The target was a HicA family addiction module toxin from a Bacteroidales bacterium.

Target sequence: MKFKIKINEDTSFSDIRLELENLRAAPVTEIPLNHLRKIIEFLGASEVPASGSSVRFRHHILDDHPYYHGYFQIHKIHKGGDKDQIKKNDYSRILHPTLITIIELLEK

Starting nanobody, numbered sequentially along the chain: EVKLVESGGGLVQPGGSLRLSCAASGSTVSLTEMGWYRQTPGKQRDLVADIGDDGSTNYGDSVKGRFTISRDNTKNTVYLQMNSLKPEDTAVYYCYGFSEDYEHYWGQGTQVTVSS

Backbone model:
């Protein structure tokens, strides 16, 4: 299954919310990490180095958040090169709610 | 509930050394990652170093070569050896833990002051 969204300067938060829901509803067990990176970077987060299988991001809108203190992360499934994946269940349970929180904070 | 308790902070002269410790306590805690962040007033928390349960390490650029992170997996304890300290290292140092259930844990912080 191919994961495609065209992200550009005309992309809205409604477009992102729709894609986040499409990913949650997709009949897959894994989501390409690079696809999620495009969405996360569009929302204004930067990837920062992390140890092990962790993929860590920083977003300034989370700096005063008492749980995140500016950072969120998830584990990847290492496939090598540009083929690393995120478990769909981890996306749905962890990353999806985090990205929705960021959008809500940005829309205020 | 997991609790992180830091120790080892204090006042030191430039060029000196300090060793920070952080012990995780709580019932059945499994931390896939532990580490250290630091913060000065009015600024964001910055990553200092982290270490995975597989022994992999990661350091912030400003501390590479001067700081060494290590971990005792049997005790859920992380250590930060801080050598060649500079005034710019002055900050509150927070212990950080990340569980296999994706929970974030932060310690209360320990002050490190590097002053001549």
């Amino acid at each position: 299954m191919k994961f495609k969204i065209k992200i550009n300067e005309d992309t809205s938060f409604s477009d992102i919310r729709l894609e986040l829901e499409n990913l949650r509803a997709a009949p897959v067990t894994e989501i390409p990490l690079n696809h999620l990176r495009k969405i996360i970077e569009f929302l204004g987060a930067s990837e920062v180095p992390a140890s092990g299988s962790s993929v860590r991001f920083r977003h300034h809108i989370l700096d005063d958040h008492p749980y995140y203190h500016g950072y969120f992360q998830i584990h990847k499934i290492h496939k090598g090169g540009d083929k690393d994946q995120i478990k769909k269940n981890d996306y749905s349970r962890i990353l999806h709610p985090t990205l929705i929180t960021i959008i809500e904070l940005l829309e205020k | 509930e997991v609790k992180l308790v830091e120790s080892g902070g204090g006042l030191v002269q430039p060029g000196g050394s300090l060793r920070l410790s952080c012990a995780a306590s709580g019932s059945t805690v499994s931390l896939t990652e532990m580490g250290w962040y630091r913060q000065t007033p009015g600024k964001q928390r910055d990553l200092v170093a982290d270490i995975g349960d597989d022994g992999s390490t990661n350091y912030g650029d400003s501390v590479k070569g001067r700081f060494t992170i290590s971990r005792d997996n049997t005790k859920n304890t992380v250590y930060l050896q801080m050598n060649s300290l500079k005034p710019e290292d002055t900050a509150v140092y927070y212990c950080y833990g990340f569980s296999e259930d994706y929970e974030h844990y932060w310690g209360q912080g320990t002050q490190v002051t590097v002053s001549s």

All structures and changes in binding described here came from computational prediction of each variant's interface, not from measurement.

## Variant 1: S56→R

In a word, the prediction for S56→R was worse than for the starting design, the first incumbent. In the binder's CDR2, S56 had hydrogen-bonded to the backbone of target G52, whereas arginine only grazed target S51. The long, charged side chain apparently offered this loop nothing in return for the lost bond.

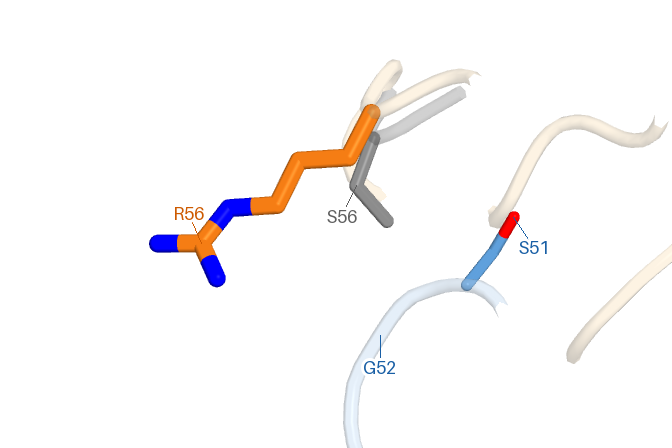
S56→R beside target S51 and G52, with the old side chain gray, the new one orange and target residues blue. In every panel, a dashed line is a polar contact in that particular model; the text counts only contacts that most of the models share.

## Variant 2: H104→Q

The H104→Q variant was predicted to bind better and became the incumbent. Glutamine preserved this CDR3 position's packing and backbone hydrogen bond with target Y67, and added a hydrogen bond to the backbone of target Y71. Its flexible amide probably reached a partner that the rigid histidine ring could not.

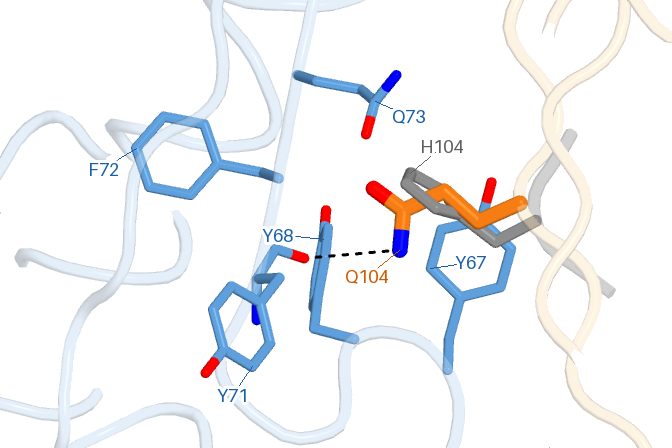
H104→Q with target Y67, Y68, Y71, F72 and Q73.

## Variant 3: S99→I

Once S99→I was made, the binder was expected to grip more loosely than the incumbent. Serine in CDR3 had only brushed target H75, and isoleucine found no stable contact. Hydrogen bonds from binder T32 to target H75 and binder E103 to target Y67 also disappeared, suggesting that the branched side chain disturbed its neighbours.

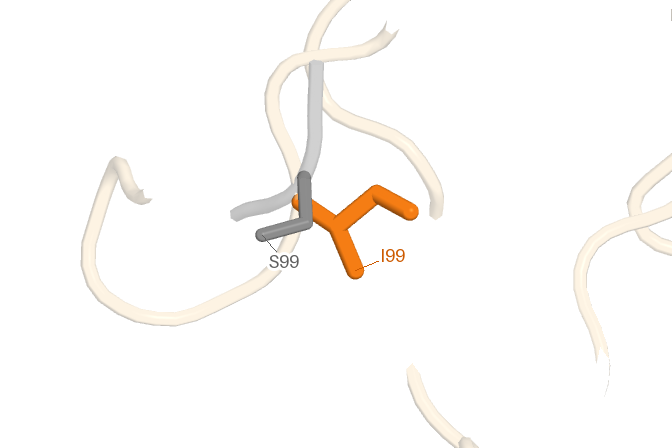
S99→I, with no target residue near enough to be drawn.

## Variant 4: F98→P

The computed verdict on F98→P was, in short, far worse. Phenylalanine in CDR3 had rested against target Q73 and H75, while proline kept only Q73. Binder E33 and Y37 also lost hydrogen bonds to target Q73 and R56, respectively. Removing the aromatic surface and constraining the backbone may both have contributed.

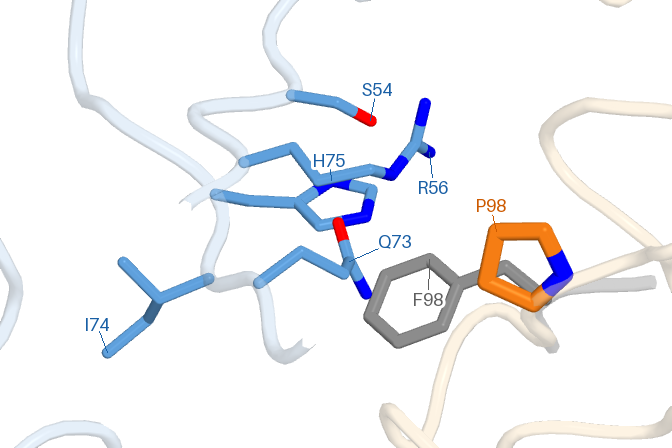
F98→P with target S54, R56, Q73, I74 and H75.

## Variant 5: S56→N + N58→I

For S56→N + N58→I, the prediction was stronger binding, and both swaps were carried forward. The pair gave up hydrogen bonds to the backbones of target G52 and P49. Binder N56 made little contact, but I58 extended its position's packing from target P49 to A50 and S51. Nonpolar coverage of this loop plausibly helped, although neither swap was tested alone.

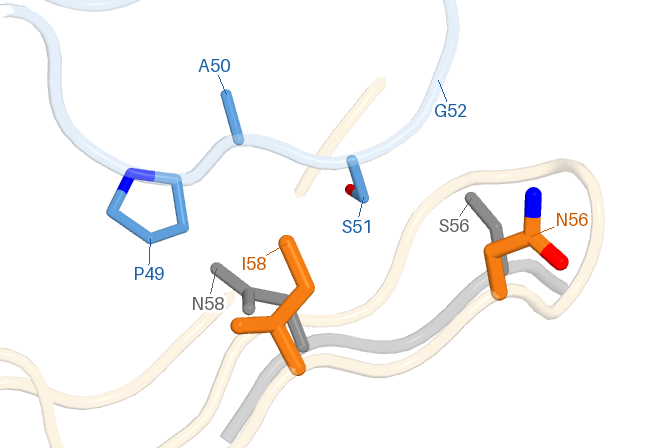
S56→N + N58→I beside target P49, A50, S51 and G52.

## Variant 6: D50→E + Y96→W

With D50→E + Y96→W in place, the modelled grip was about as tight as the incumbent's, and the pair was not kept. Glutamate in CDR2 reproduced aspartate's hydrogen bonds to target S51 and its salt bridge with target R56. Tryptophan in CDR3 still lay against target R56, but exchanged a hydrogen bond to target Q73 for packing.

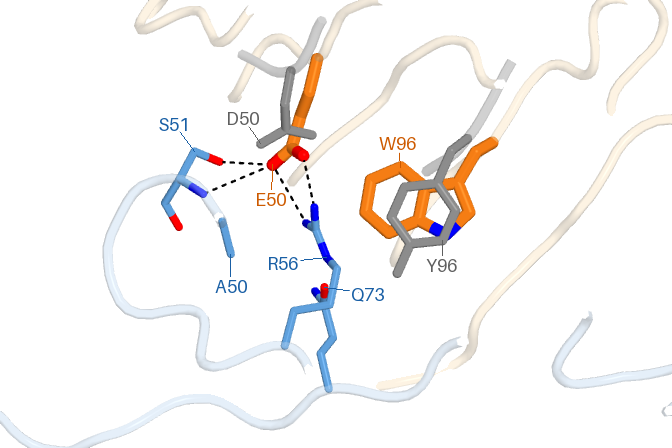
D50→E + Y96→W with target A50, S51, R56 and Q73.

## Variant 7: Y102→S

One word summarized the prediction for Y102→S: better. This variant became the incumbent. Tyrosine in CDR3 had packed against target I74, H75, D90 and I94 and hydrogen-bonded to D90. Serine retained both isoleucine contacts and bonded to the backbone of target H75, while the backbone of binder D101 gained a bond to target R93. Removing the rigid ring may have let the loop settle more favorably.

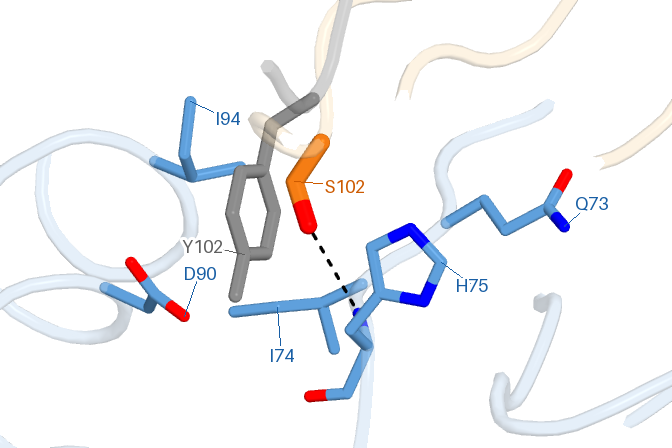
Y102→S with target Q73, I74, H75, D90 and I94.

## Variant 8: I51→P

The I51→P variant was computed to bind more weakly than the incumbent. Both residues made only glancing contact with target S51, so their own contacts did not explain the result. Proline may have distorted CDR2 and its surroundings, since binder E33 lost its contacts with target S51.

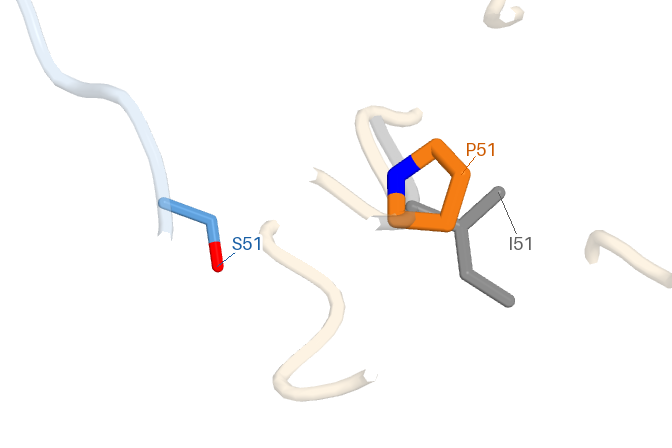
Binder I51→P beside target S51.

## Variant 9: E33→T

After E33→T, the binder was expected to hold about as tightly as the incumbent, which stayed in place. Glutamate in CDR1 had hydrogen-bonded to target S51, S54 and Q73 and formed a salt bridge with target R56, whereas threonine scarcely reached the target. The contacts did not explain why so large a loss was tolerated.

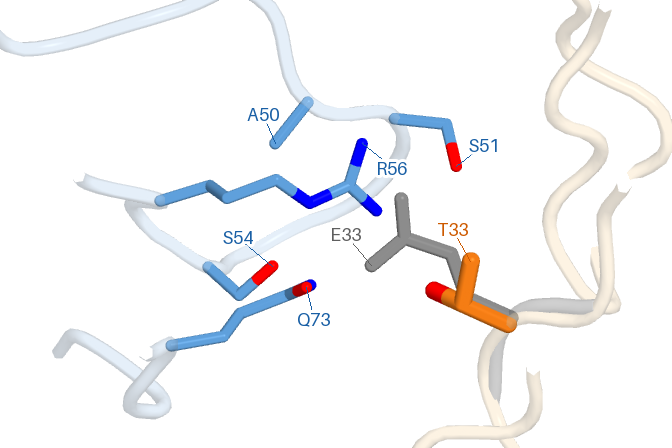
E33→T with target A50, S51, S54, R56 and Q73.

## Variant 10: D50→T

The predicted effect of D50→T was, in a word, neutral, and aspartate was retained. Threonine lost the hydrogen bonds to target S51 and the salt bridge with target R56. Binder E33 still paired with that arginine, so one acidic partner may have been enough.

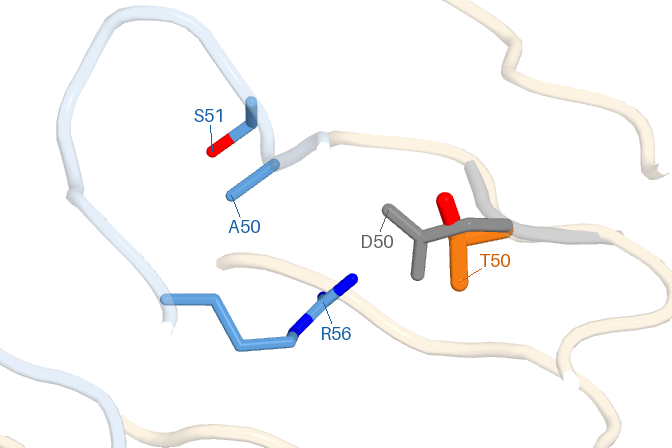
D50→T with target A50, S51 and R56.

## Variant 11: D50→E + S102→M

For D50→E + S102→M, modelled binding was about the same, and the incumbent stood. Glutamate again preserved the polar contacts with target S51 and R56. Methionine lost serine's bond to the backbone of target H75 but added packing against target H75 and D90, possibly an even exchange.

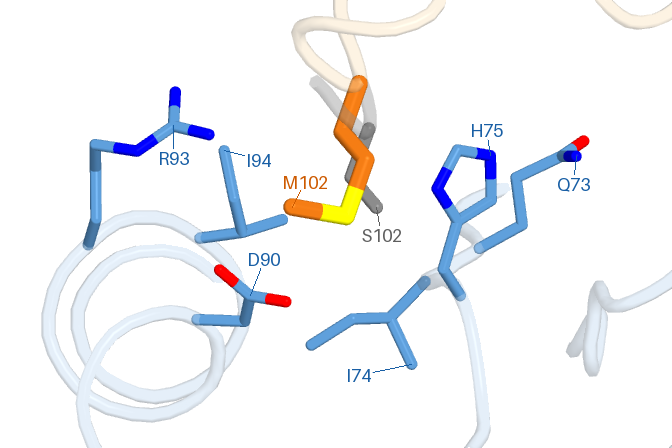
The S102→M swap with target I74, H75, D90 and I94.

## Variant 12: E33→I + I58→N

Once E33→I + I58→N was introduced, the predicted grip roughly matched the incumbent's, and neither swap was adopted. Binder I33 kept only packing against target S51. The restored N58 regained its bond to the backbone of target P49 but lost contact with target A50. This result cautioned against crediting I58 alone for the gain in variant 5.

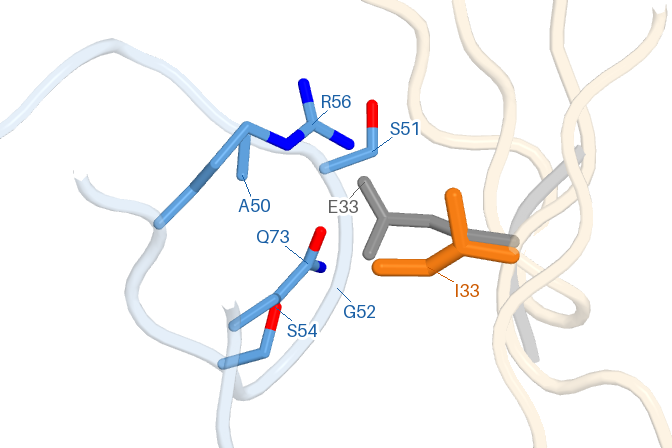
The E33→I swap with target S51, S54, R56 and Q73.

## Variant 13: I58→V + Y96→R

Neutral best described the prediction for I58→V + Y96→R, leaving the incumbent unchanged. Valine lay against target P49 and S51 instead of P49 and A50. Arginine maintained the hydrogen bond to target Q73 but brought a positive charge close to target R56, with no evident net penalty for the pair.

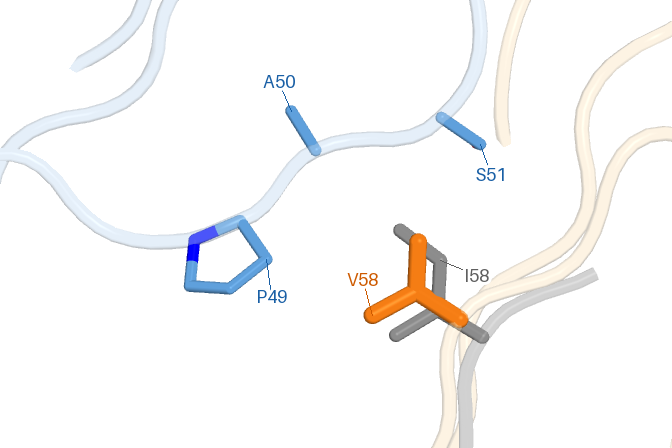
The I58→V swap beside target P49, A50 and S51.

## Variant 14: S99→N + S102→N

The S99→N + S102→N variant was predicted to bind less well than the incumbent. Binder N102 kept serine's contacts and added a hydrogen bond to target D90. However, binder position 99 lost its backbone bond to target H75, and binder E33 lost its salt bridge with target R56. The result echoed S99→I, although the two swaps could not be separated.

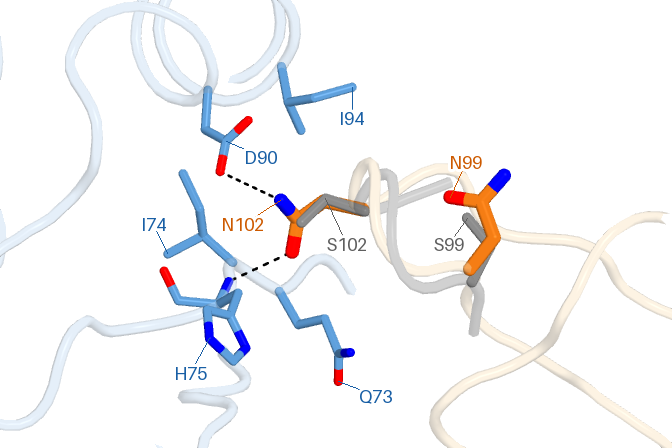
S99→N + S102→N with target Q73, I74, H75, D90 and I94.

## Variant 15: N56→L + D101→Q

With N56→L + D101→Q made, the expected grip was about as firm as before, and the incumbent remained. Binder L56 gained a hydrogen bond to target S51, and Q101 preserved the one to target R93. Both bonds used the binder's backbone, which may explain the tolerance for different side chains.

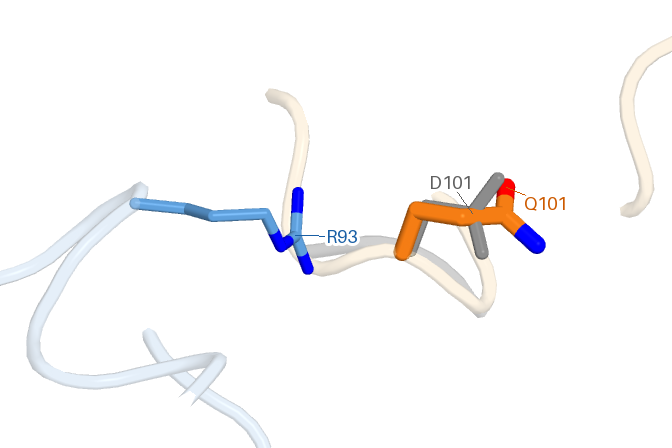
The D101→Q swap beside target R93.

## Variant 16: S102→M

Taken alone, S102→M was predicted to be neutral, and it was not adopted. Methionine packed against target I74, H75, D90 and I94, but the hydrogen bonds from binder positions 99 and 102 to target H75 were lost. A larger, flexible residue thus seemed acceptable here, with broader packing perhaps offsetting the lost bonds.

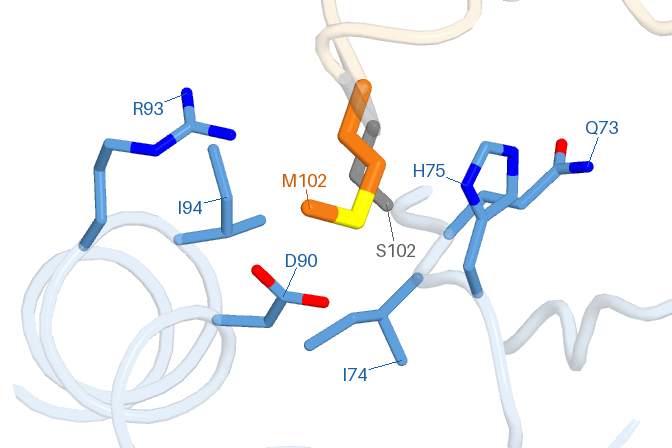
S102→M with target Q73, I74, H75, D90, R93 and I94.

## The final design and the target's preferences

The best design overall was variant 7, which carried S56→N + N58→I + Y102→S + H104→Q. It was predicted to bind far better than the starting nanobody, and its interface was modelled with confidence.

Final sequence: EVKLVESGGGLVQPGGSLRLSCAASGSTVSLTEMGWYRQTPGKQRDLVADIGDDGNTIYGDSVKGRFTISRDNTKNTVYLQMNSLKPEDTAVYYCYGFSEDSEQYWGQGTQVTVSS

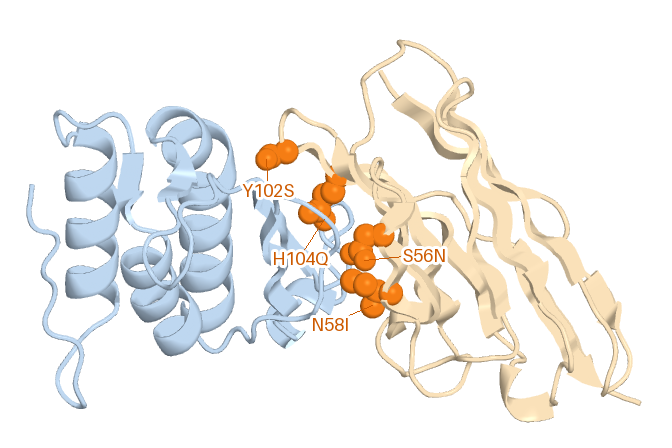
The final complex, with the target pale blue, the binder pale orange and side chains that differ from the start as orange spheres.

The predictions pointed most clearly to the binder's CDR3. They favored aromatic F98 against target strand residues Q73 to H75, a small serine at 99, and glutamine at 104 to link target Y67 with the backbone of Y71. At binder position 102, facing target I74 and I94, serine was preferred to tyrosine, and methionine did about as well as serine. Binder framework residues Y37, Q44, R45 and W106 engaged target R56, R58, Y67, H69 and Y71, but were never varied.

Beside the target's P49 to G52 loop, the predictions favored binder N56 with I58, although other combinations were tolerated. Binder E33 and D50 supplied acidic partners for target R56. Either could be replaced by threonine, but removing both was not tested. The changes to avoid, on these predictions, were proline at binder position 51 and especially 98, arginine at 56, and probably larger side chains at 99.